The target was small ribosomal subunit protein bS6 from Halalkalibacterium halodurans.

Target sequence: MRKYEIMYIIAPNLEEAANKEIIERFNGVLTNQGAEIEKVEEMGKRRLAYEINKFREGYYVLLNVKADADAIAEFNRLIKINDNVIRVLITKDEE

Starting binder sequence: PSPEERRRVDRAARRSIEEAARARREAEREAGRPLTQEEAERVLREAEERVFAQAETPGERRMVRLMFELIIDLMEDRQREAERRARQ

Backbone model:
């Protein structure tokens, strides 16, 4: 298992409850695959450096997780098809 | 993390977005045209180093690197979308 940093951006027009549901859903995807979530940080609404689909801001979420590649692949597959997630970036949290 | 470290990390994220936008706009003004992808990436990497130089804690430094990876990824995606629209 390796450490990963995941940052994803939720569409800015959702209610707080919908944001929470999305966050909990994807946390569950990771834990159901055996991942250990070390930190979940809701960074909140922030501007985008580039406009995407006419959005100029988004709701940023940062995850630090310890997971194997299968868990990351399943997370990546599911989050990329979610209509309310604008972008996801997954990086290994090693040097 | 302490409330102060959280505020420092938040500022690092904000500075990254602001400096990326400022640097891109200045470079486009100097060029008198939209930047190529290679030019935009170079401008963003230089902006990254300027913001990184201002970071004082490991948390700030990590946030700057993460933010600029995301910013560059967004730039590349936007370029692919613009090319797709121009072809329809």
């Amino acid at each position: 298992m390796r450490k990963y940093e995941i940052m994803y951006i939720i569409a800015p027009n959702l209610e707080e409850a919908a944001n929470k549901e999305i966050i909990e859903r994807f946390n569950g995807v990771l834990t159901n695959q055996g991942a250990e979530i070390e930190k979940v940080e809701e960074m909140g609404k922030r501007r985008l450096a580039y406009e995407i689909n006419k959005f100029r801001e988004g709701y940023y979420v940062l995850l630090n997780v310890k997971a194997d590649a299968d868990a990351i692949a399943e997370f990546n597959r599911l989050i990329k098809i979610n209509d309310n997630v604008i972008r996801v970036l997954i990086t290994k949290d090693e040097e | 993390p302490s409330p102060e470290e959280r505020r420092r990390v938040d500022r690092a994220a904000r500075r990254s977005i602001e400096e990326a936008a400022r640097a891109r706009r200045e470079a486009e003004r100097e060029a008198g045209r939209p930047l190529t992808q290679e030019e935009a990436e170079r401008v963003l990497r230089e902006a990254e180093e300027r913001v990184f130089a201002q970071a004082e804690t490991p948390g700030e430094r990590r946030m700057v690197r993460l933010m600029f990876e995301l910013i560059i990824d967004l730039m590349e995606d936007r370029q692919r979308e613009a090319e797709r629209r121009a072809r329809q």

All structures and binding outcomes described here were predicted by computation, and none was measured in an experiment.

## Candidate 1: position 78

Binder arginine 78, which lay against the target's Tyr50 from helix 3, was changed to alanine. Predicted affinity was higher, and this candidate became the parent, the design on which further swaps were made. Alanine only grazed Tyr50, so the benefit may have come from removing a long, charged side chain.

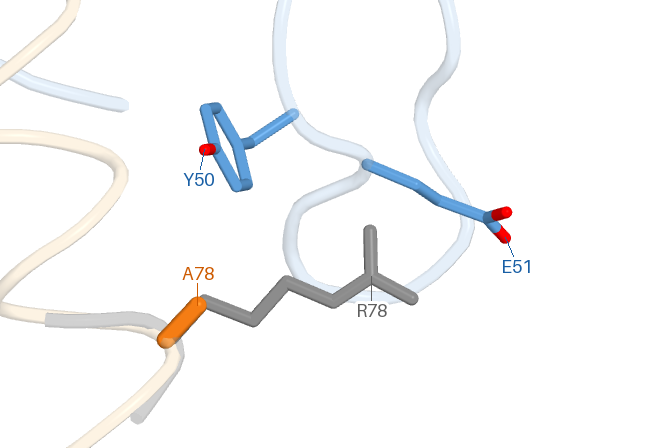
Arginine 78 to alanine near target Tyr50 and Glu51, with the old side chain gray, the new one orange and target residues blue. Each close-up shows one of several predicted models, with close polar atoms joined by dashes; the text goes by what most predictions agree on, which may be fewer bonds.

## Candidate 2: position 44

The swap of leucine 44 to valine shortened a helix 2 residue that rested on target Tyr50. The calculation strongly disfavored it. No reliable binding arrangement emerged; valine may have been too short to support the tyrosine ring.

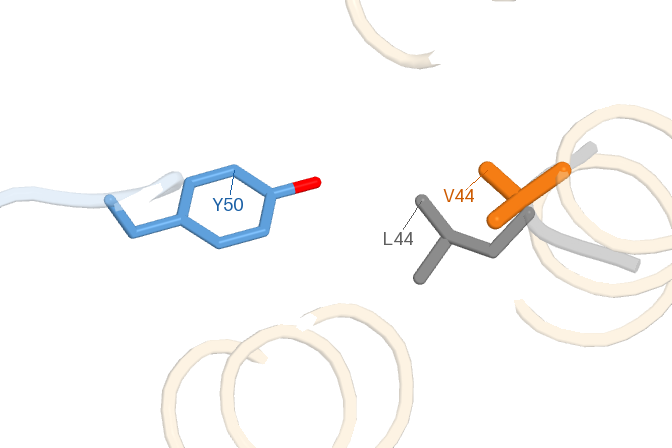
Leucine 44 to valine, beside target Tyr50.

## Candidate 3: position 70

In helix 3, leucine 70 sat among the target's Met7, Ile9, Tyr60 and Leu89 and was changed to arginine. Predicted affinity was far lower. The binder could not be placed with confidence, probably because a charge was poorly suited to this hydrophobic patch on the target's strands.

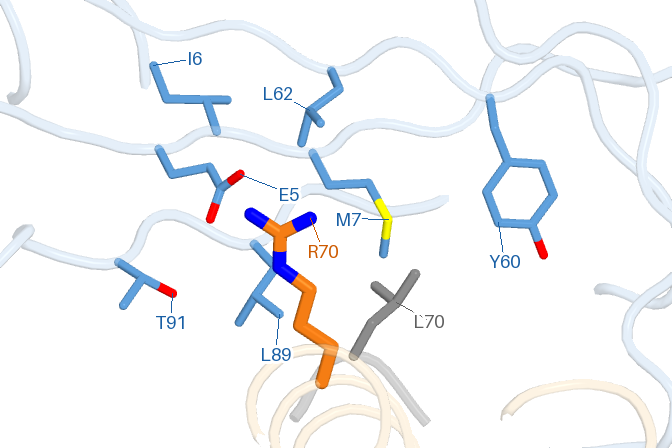
Leucine 70 to arginine, with target residues including Met7, Tyr60 and Leu89.

## Candidate 4: position 71

Isoleucine 71, a helix 3 contact for the target loop residues Ala49 and Tyr50, was changed to phenylalanine. This candidate was disfavored by the calculation. The ring kept Ala49 but lost Tyr50, suggesting that it fitted the loop less well than the branched side chain.

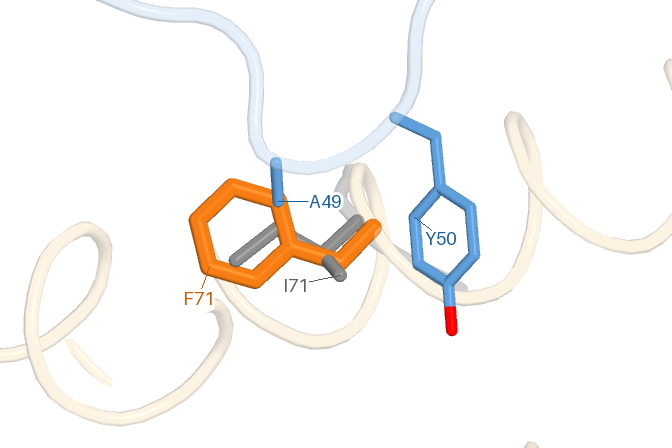
Isoleucine 71 to phenylalanine, next to target Ala49 and Tyr50.

## Candidate 5: position 44

Changing leucine 44 to lysine put a charge where helix 2 met target Tyr50. Predicted affinity fell far below the parent's. No dependable model of the complex resulted, and a flexible, charged side chain was presumably a poor substitute for leucine's nonpolar surface.

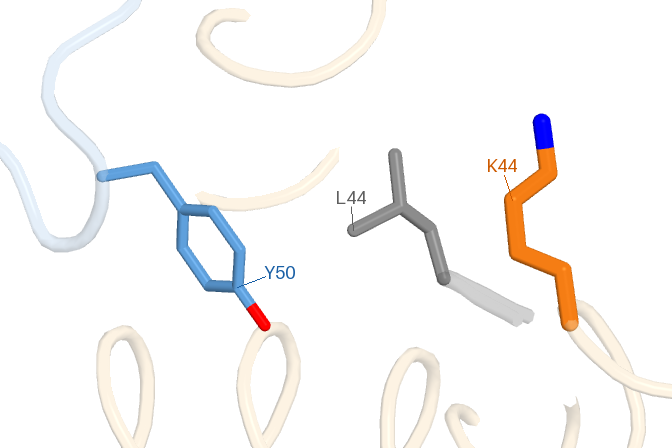
Leucine 44 to lysine, beside target Tyr50.

## Candidate 6: position 24

Arginine 24 in helix 1, which hydrogen-bonded to the backbone of target Ala49 and leaned on Tyr50, was changed to asparagine. The swap was heavily disfavored by the calculation. The binder's placement became uncertain, plausibly because asparagine lacked the reach for either interaction.

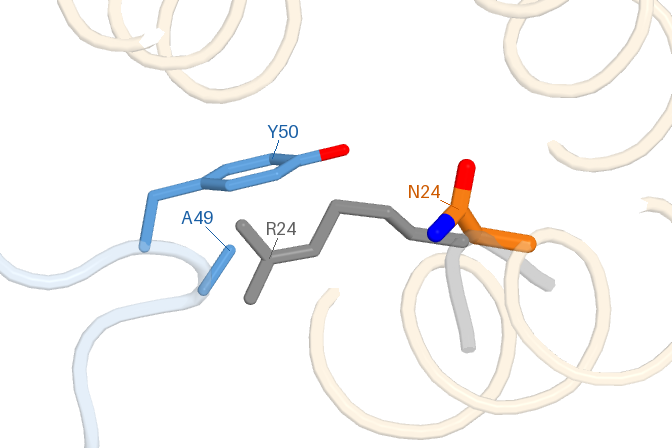
Arginine 24 to asparagine, near target Ala49 and Tyr50.

## Candidate 7: position 24

The swap of arginine 24 to serine offered a small hydroxyl group in place of the side chain that reached target Ala49 and Tyr50. Predicted affinity was much lower. Again no convincing complex emerged, suggesting that polarity without length was not enough.

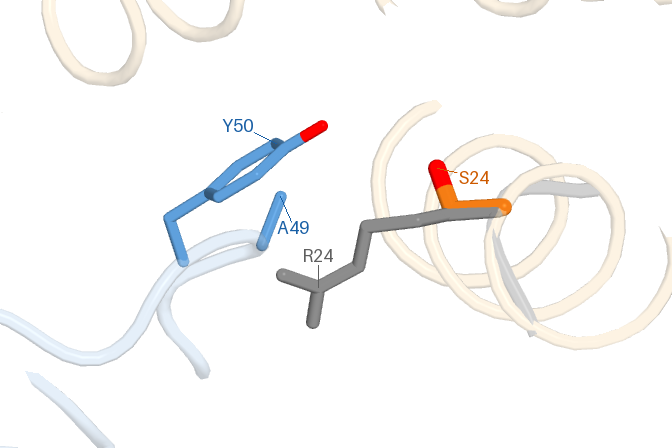
Arginine 24 to serine, overlaid on the parent's pose, with target Ala49 and Tyr50.

## Candidate 8: position 14

Arginine 14 in helix 1, in only marginal contact with target Arg46, was changed to asparagine. The calculation favored the swap, and it was carried forward. Asn14 formed a hydrogen bond to Arg46, so a neutral partner probably suited that residue better than a neighboring positive charge.

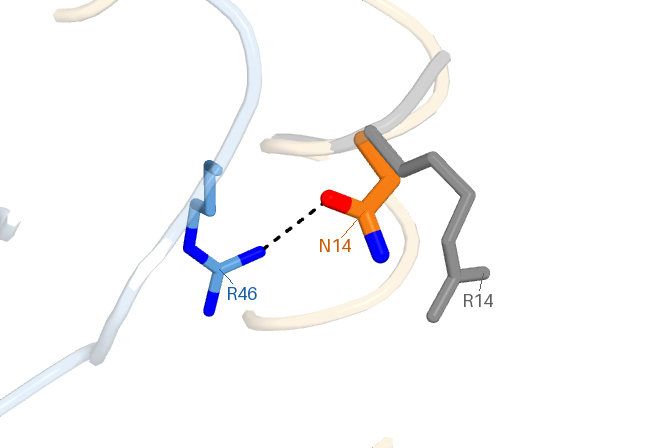
Arginine 14 to asparagine, beside target Arg46.

## Candidate 9: position 24

Changing arginine 24 to tyrosine replaced the binder's link to the target's Ala49 backbone and Tyr50 with an aromatic ring. Predicted affinity dropped sharply. The ring scarcely reached Tyr50, which also lost contact with binder Leu44 and Ile71. Bulk apparently could not reproduce arginine's way of holding this loop.

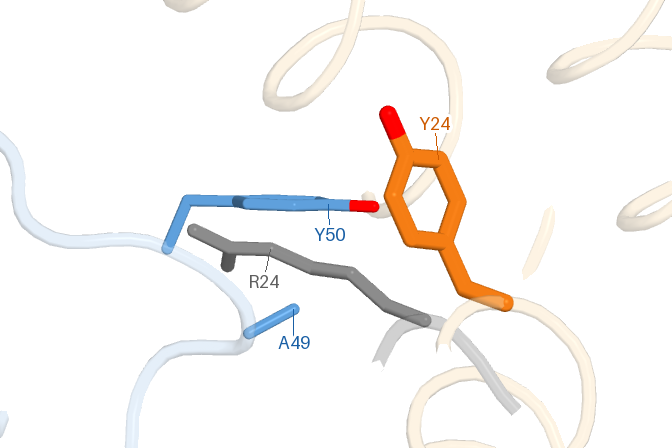
Arginine 24 to tyrosine, near target Ala49 and Tyr50.

## Candidate 10: position 73

Aspartate 73 in helix 3, salt-bridged to target Arg87, was changed to tryptophan. The calculation strongly disfavored this candidate. Trp73 touched target Leu89 and hydrogen-bonded to the Val88 backbone, but binder Arg24 lost its bond to target Ala49, Met63 left target Met7, and Leu70 left target Ile9. The large ring may have disturbed the seating of the whole binder.

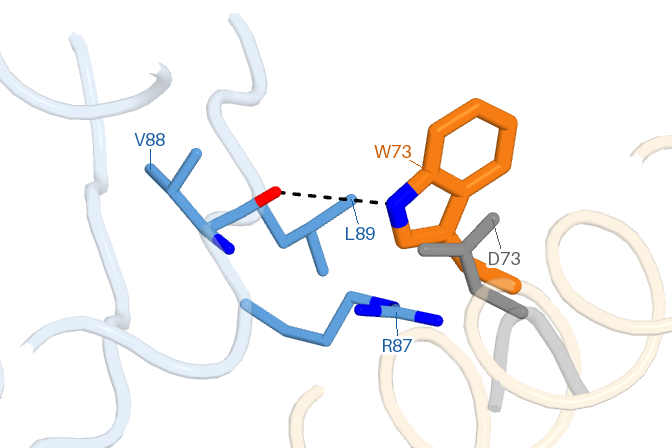
Aspartate 73 to tryptophan, with target Arg87, Val88 and Leu89.

## Candidate 11: position 78

Alanine 78, which in the current parent sat against target Tyr50, was changed to glycine. Predicted affinity was lower. Glycine made no consistent contact with the target, and both the missing methyl group and its weaker preference for helices could have contributed.

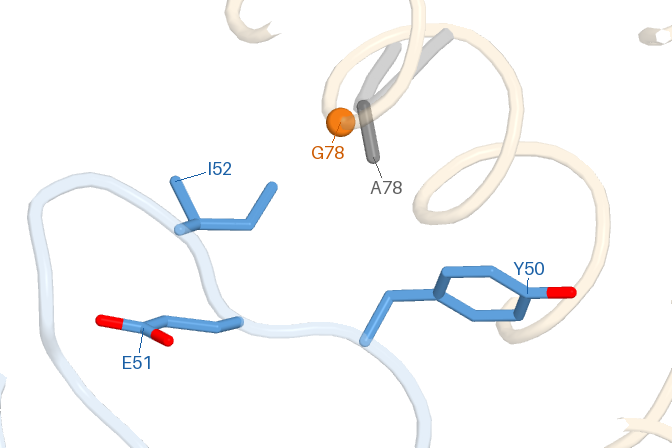
Alanine 78 to glycine, near target Tyr50, Glu51 and Ile52.

## Candidate 12: position 62

The swap of arginine 62 to isoleucine replaced a helix 3 residue that lay along target Glu5, formed a salt bridge with it and hydrogen-bonded to Thr91. The calculation heavily disfavored it. Ile62 touched target Glu5, Ile6, Met7, Leu89 and Thr91, but the binder shifted: its Arg6 engaged target Glu42 and Met43, while its Arg24 let go of Ala49 and Tyr50. The polar contacts of Arg62 had probably helped keep the binder aligned.

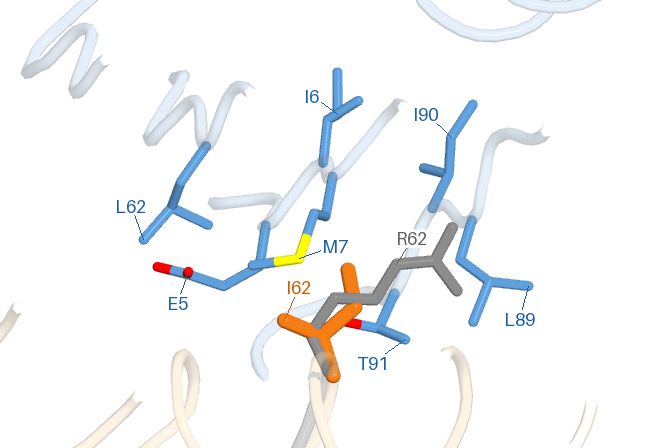
Arginine 62 to isoleucine, with the parent overlaid on the new pose and target residues including Glu5, Met7 and Thr91.

## Candidate 13: position 73

Changing aspartate 73 to leucine removed the binder side chain's salt bridge with target Arg87. Predicted affinity was far higher, and this candidate became the parent. Leu73 nestled against target Arg87 and Leu89. Binder Leu66 also gained contact with target Glu5, Leu74 reached target Ile9, and Glu81 hydrogen-bonded to the backbone of target Asn53. A medium-sized aliphatic residue likely suited Leu89 and the nonpolar stem of Arg87, whose charge was still paired with binder Asp77.

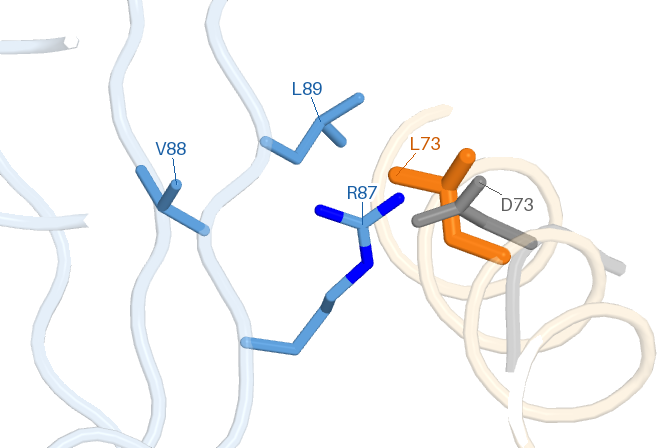
Aspartate 73 to leucine, with target Arg87, Val88 and Leu89.

## Candidate 14: position 78

The swap of alanine 78 to isoleucine enlarged a binder contact with target Tyr50. The calculation favored the parent. Ile78 still met Tyr50, but binder Leu70, Leu74 and Glu81 lost their respective contacts with target Arg87, Ile9 and Asn53. Taken with arginine and glycine, this suggested that a methyl group was about the size the site preferred.

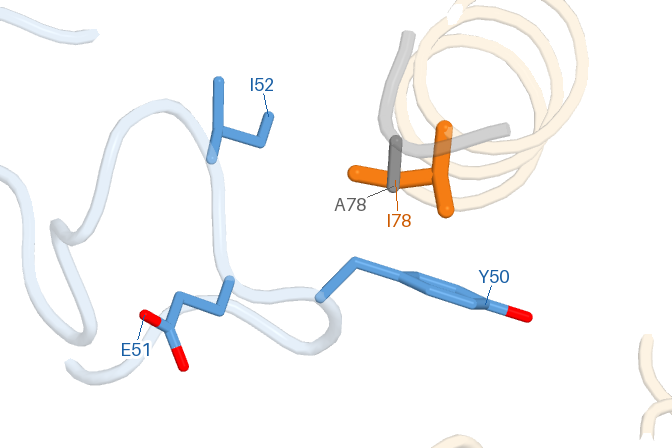
Alanine 78 to isoleucine, near target Tyr50, Glu51 and Ile52.

## Candidate 15: position 44

Leucine 44, the helix 2 partner of target Tyr50, was changed to tyrosine. The result was a much lower predicted affinity. Tyr44 merely brushed target Ala49 and Tyr50, and losses elsewhere included the contact between binder Ile71 and Tyr50. With smaller, charged and aromatic replacements all disfavored, the site appeared to need leucine's shape as well as its hydrophobicity.

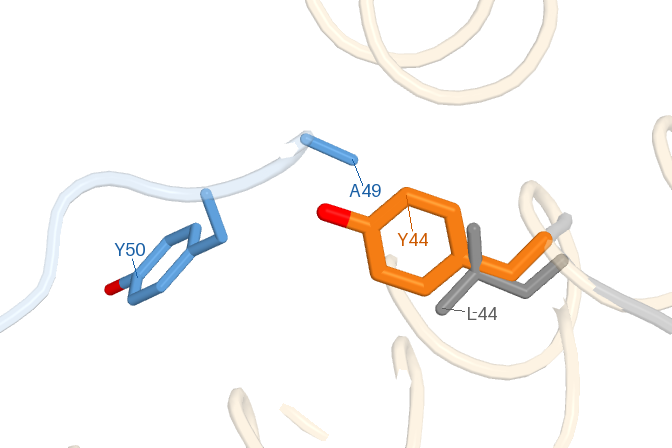
Leucine 44 to tyrosine, beside target Ala49 and Tyr50.

## Candidate 16: position 63

Methionine 63 in helix 3, which pressed against target Met7 and Met43, was changed to glutamate. This swap was strongly disfavored by the calculation. The binder had no trustworthy placement, perhaps reflecting the cost of burying a carboxylate against nonpolar methionines.

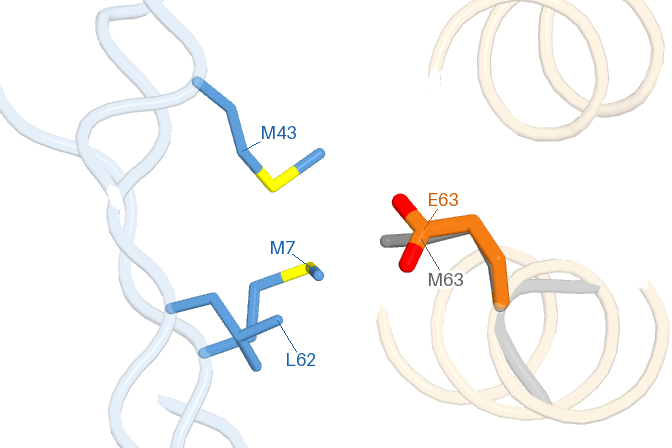
Methionine 63 to glutamate, overlaid on the parent's pose, with target Met7, Met43 and Leu62.

## Candidate 17: position 69

Changing glutamate 69 to isoleucine made a helix 3 contact with target Leu89 nonpolar. Predicted affinity was essentially unchanged, and the parent was kept. Ile69 still touched Leu89, now joined by binder Leu66, while binder Arg62 lost its hydrogen bond to target Thr91. These effects may have offset each other.

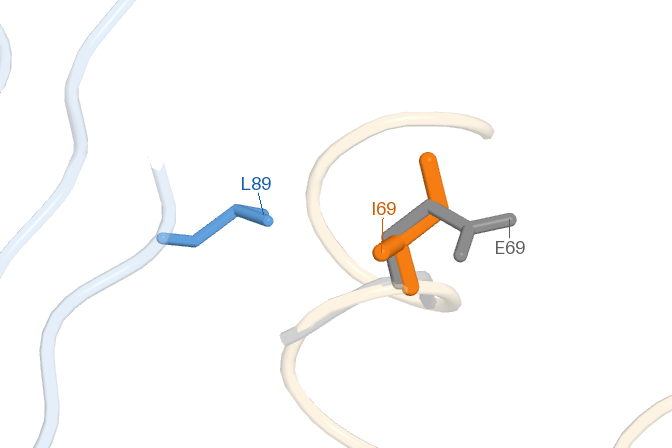
Glutamate 69 to isoleucine, beside target Leu89.

## Candidate 18: position 73

Leucine 73, lying against target Arg87 and Leu89, was changed to histidine. Predicted affinity was far lower than the parent's. Like tryptophan, histidine touched Leu89 and hydrogen-bonded to the target's Val88 backbone, while contacts elsewhere were lost, including that of binder Leu74 with target Ile9. For both rings, the backbone bond seemed to come at the expense of the wider fit.

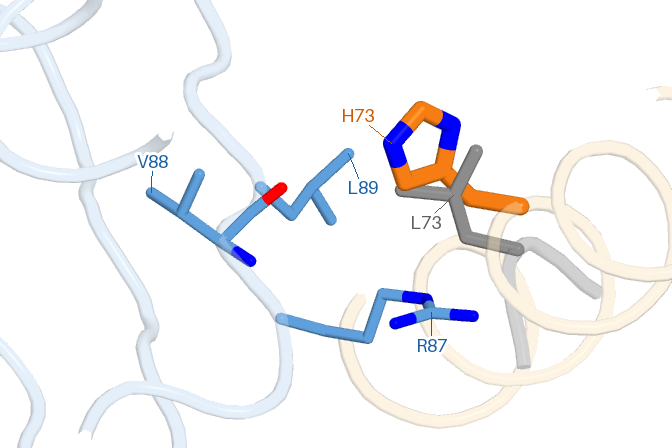
Leucine 73 to histidine, with target Arg87, Val88 and Leu89.

## What the predictions favored

Candidate 13 was the best design overall, with far higher predicted affinity than the start. It combined arginine 78 to alanine, arginine 14 to asparagine and aspartate 73 to leucine, and its interface was modelled with confidence.

Final binder sequence: PSPEERRRVDRAANRSIEEAARARREAEREAGRPLTQEEAERVLREAEERVFAQAETPGERRMVRLMFELIILLMEDAQREAERRARQ

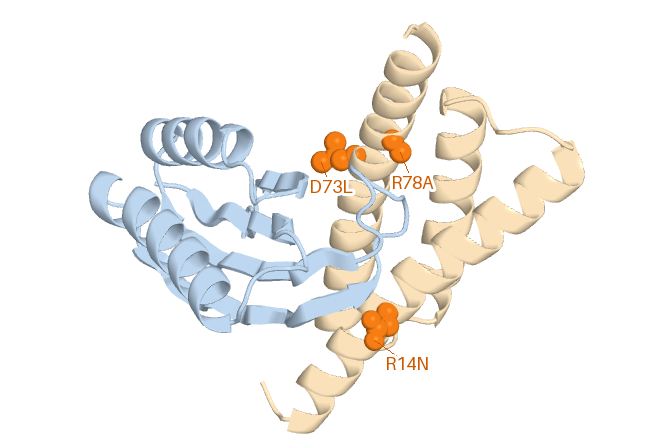
The whole final complex, with the target pale blue, the binder pale orange and side chains that differ from the start as orange spheres.

Against the target's strands, the predictions favored a nonpolar face on helix 3: Met63 on target Met7 and Met43, Leu70 amid target Met7, Ile9, Tyr60 and Leu89, and Leu73 on target Arg87 and Leu89. The charged residues tried at these positions were disfavored, as were tryptophan and histidine at 73. Binder position 69 accepted either glutamate or isoleucine.

Around the target's Tyr50 loop, the predictions favored closely fitted binder side chains: leucine at 44, isoleucine at 71 and alanine at 78. Extra bulk was disfavored at each, as was trimming 44 or 78.

The favored polar residues on the binder were Arg24 for the target's Ala49 backbone, Arg62 for target Glu5 and Thr91, and a neutral Asn14 beside target Arg46. The calculations argued against replacing either arginine, and against gaining a local contact at the cost of those across the rest of the interface.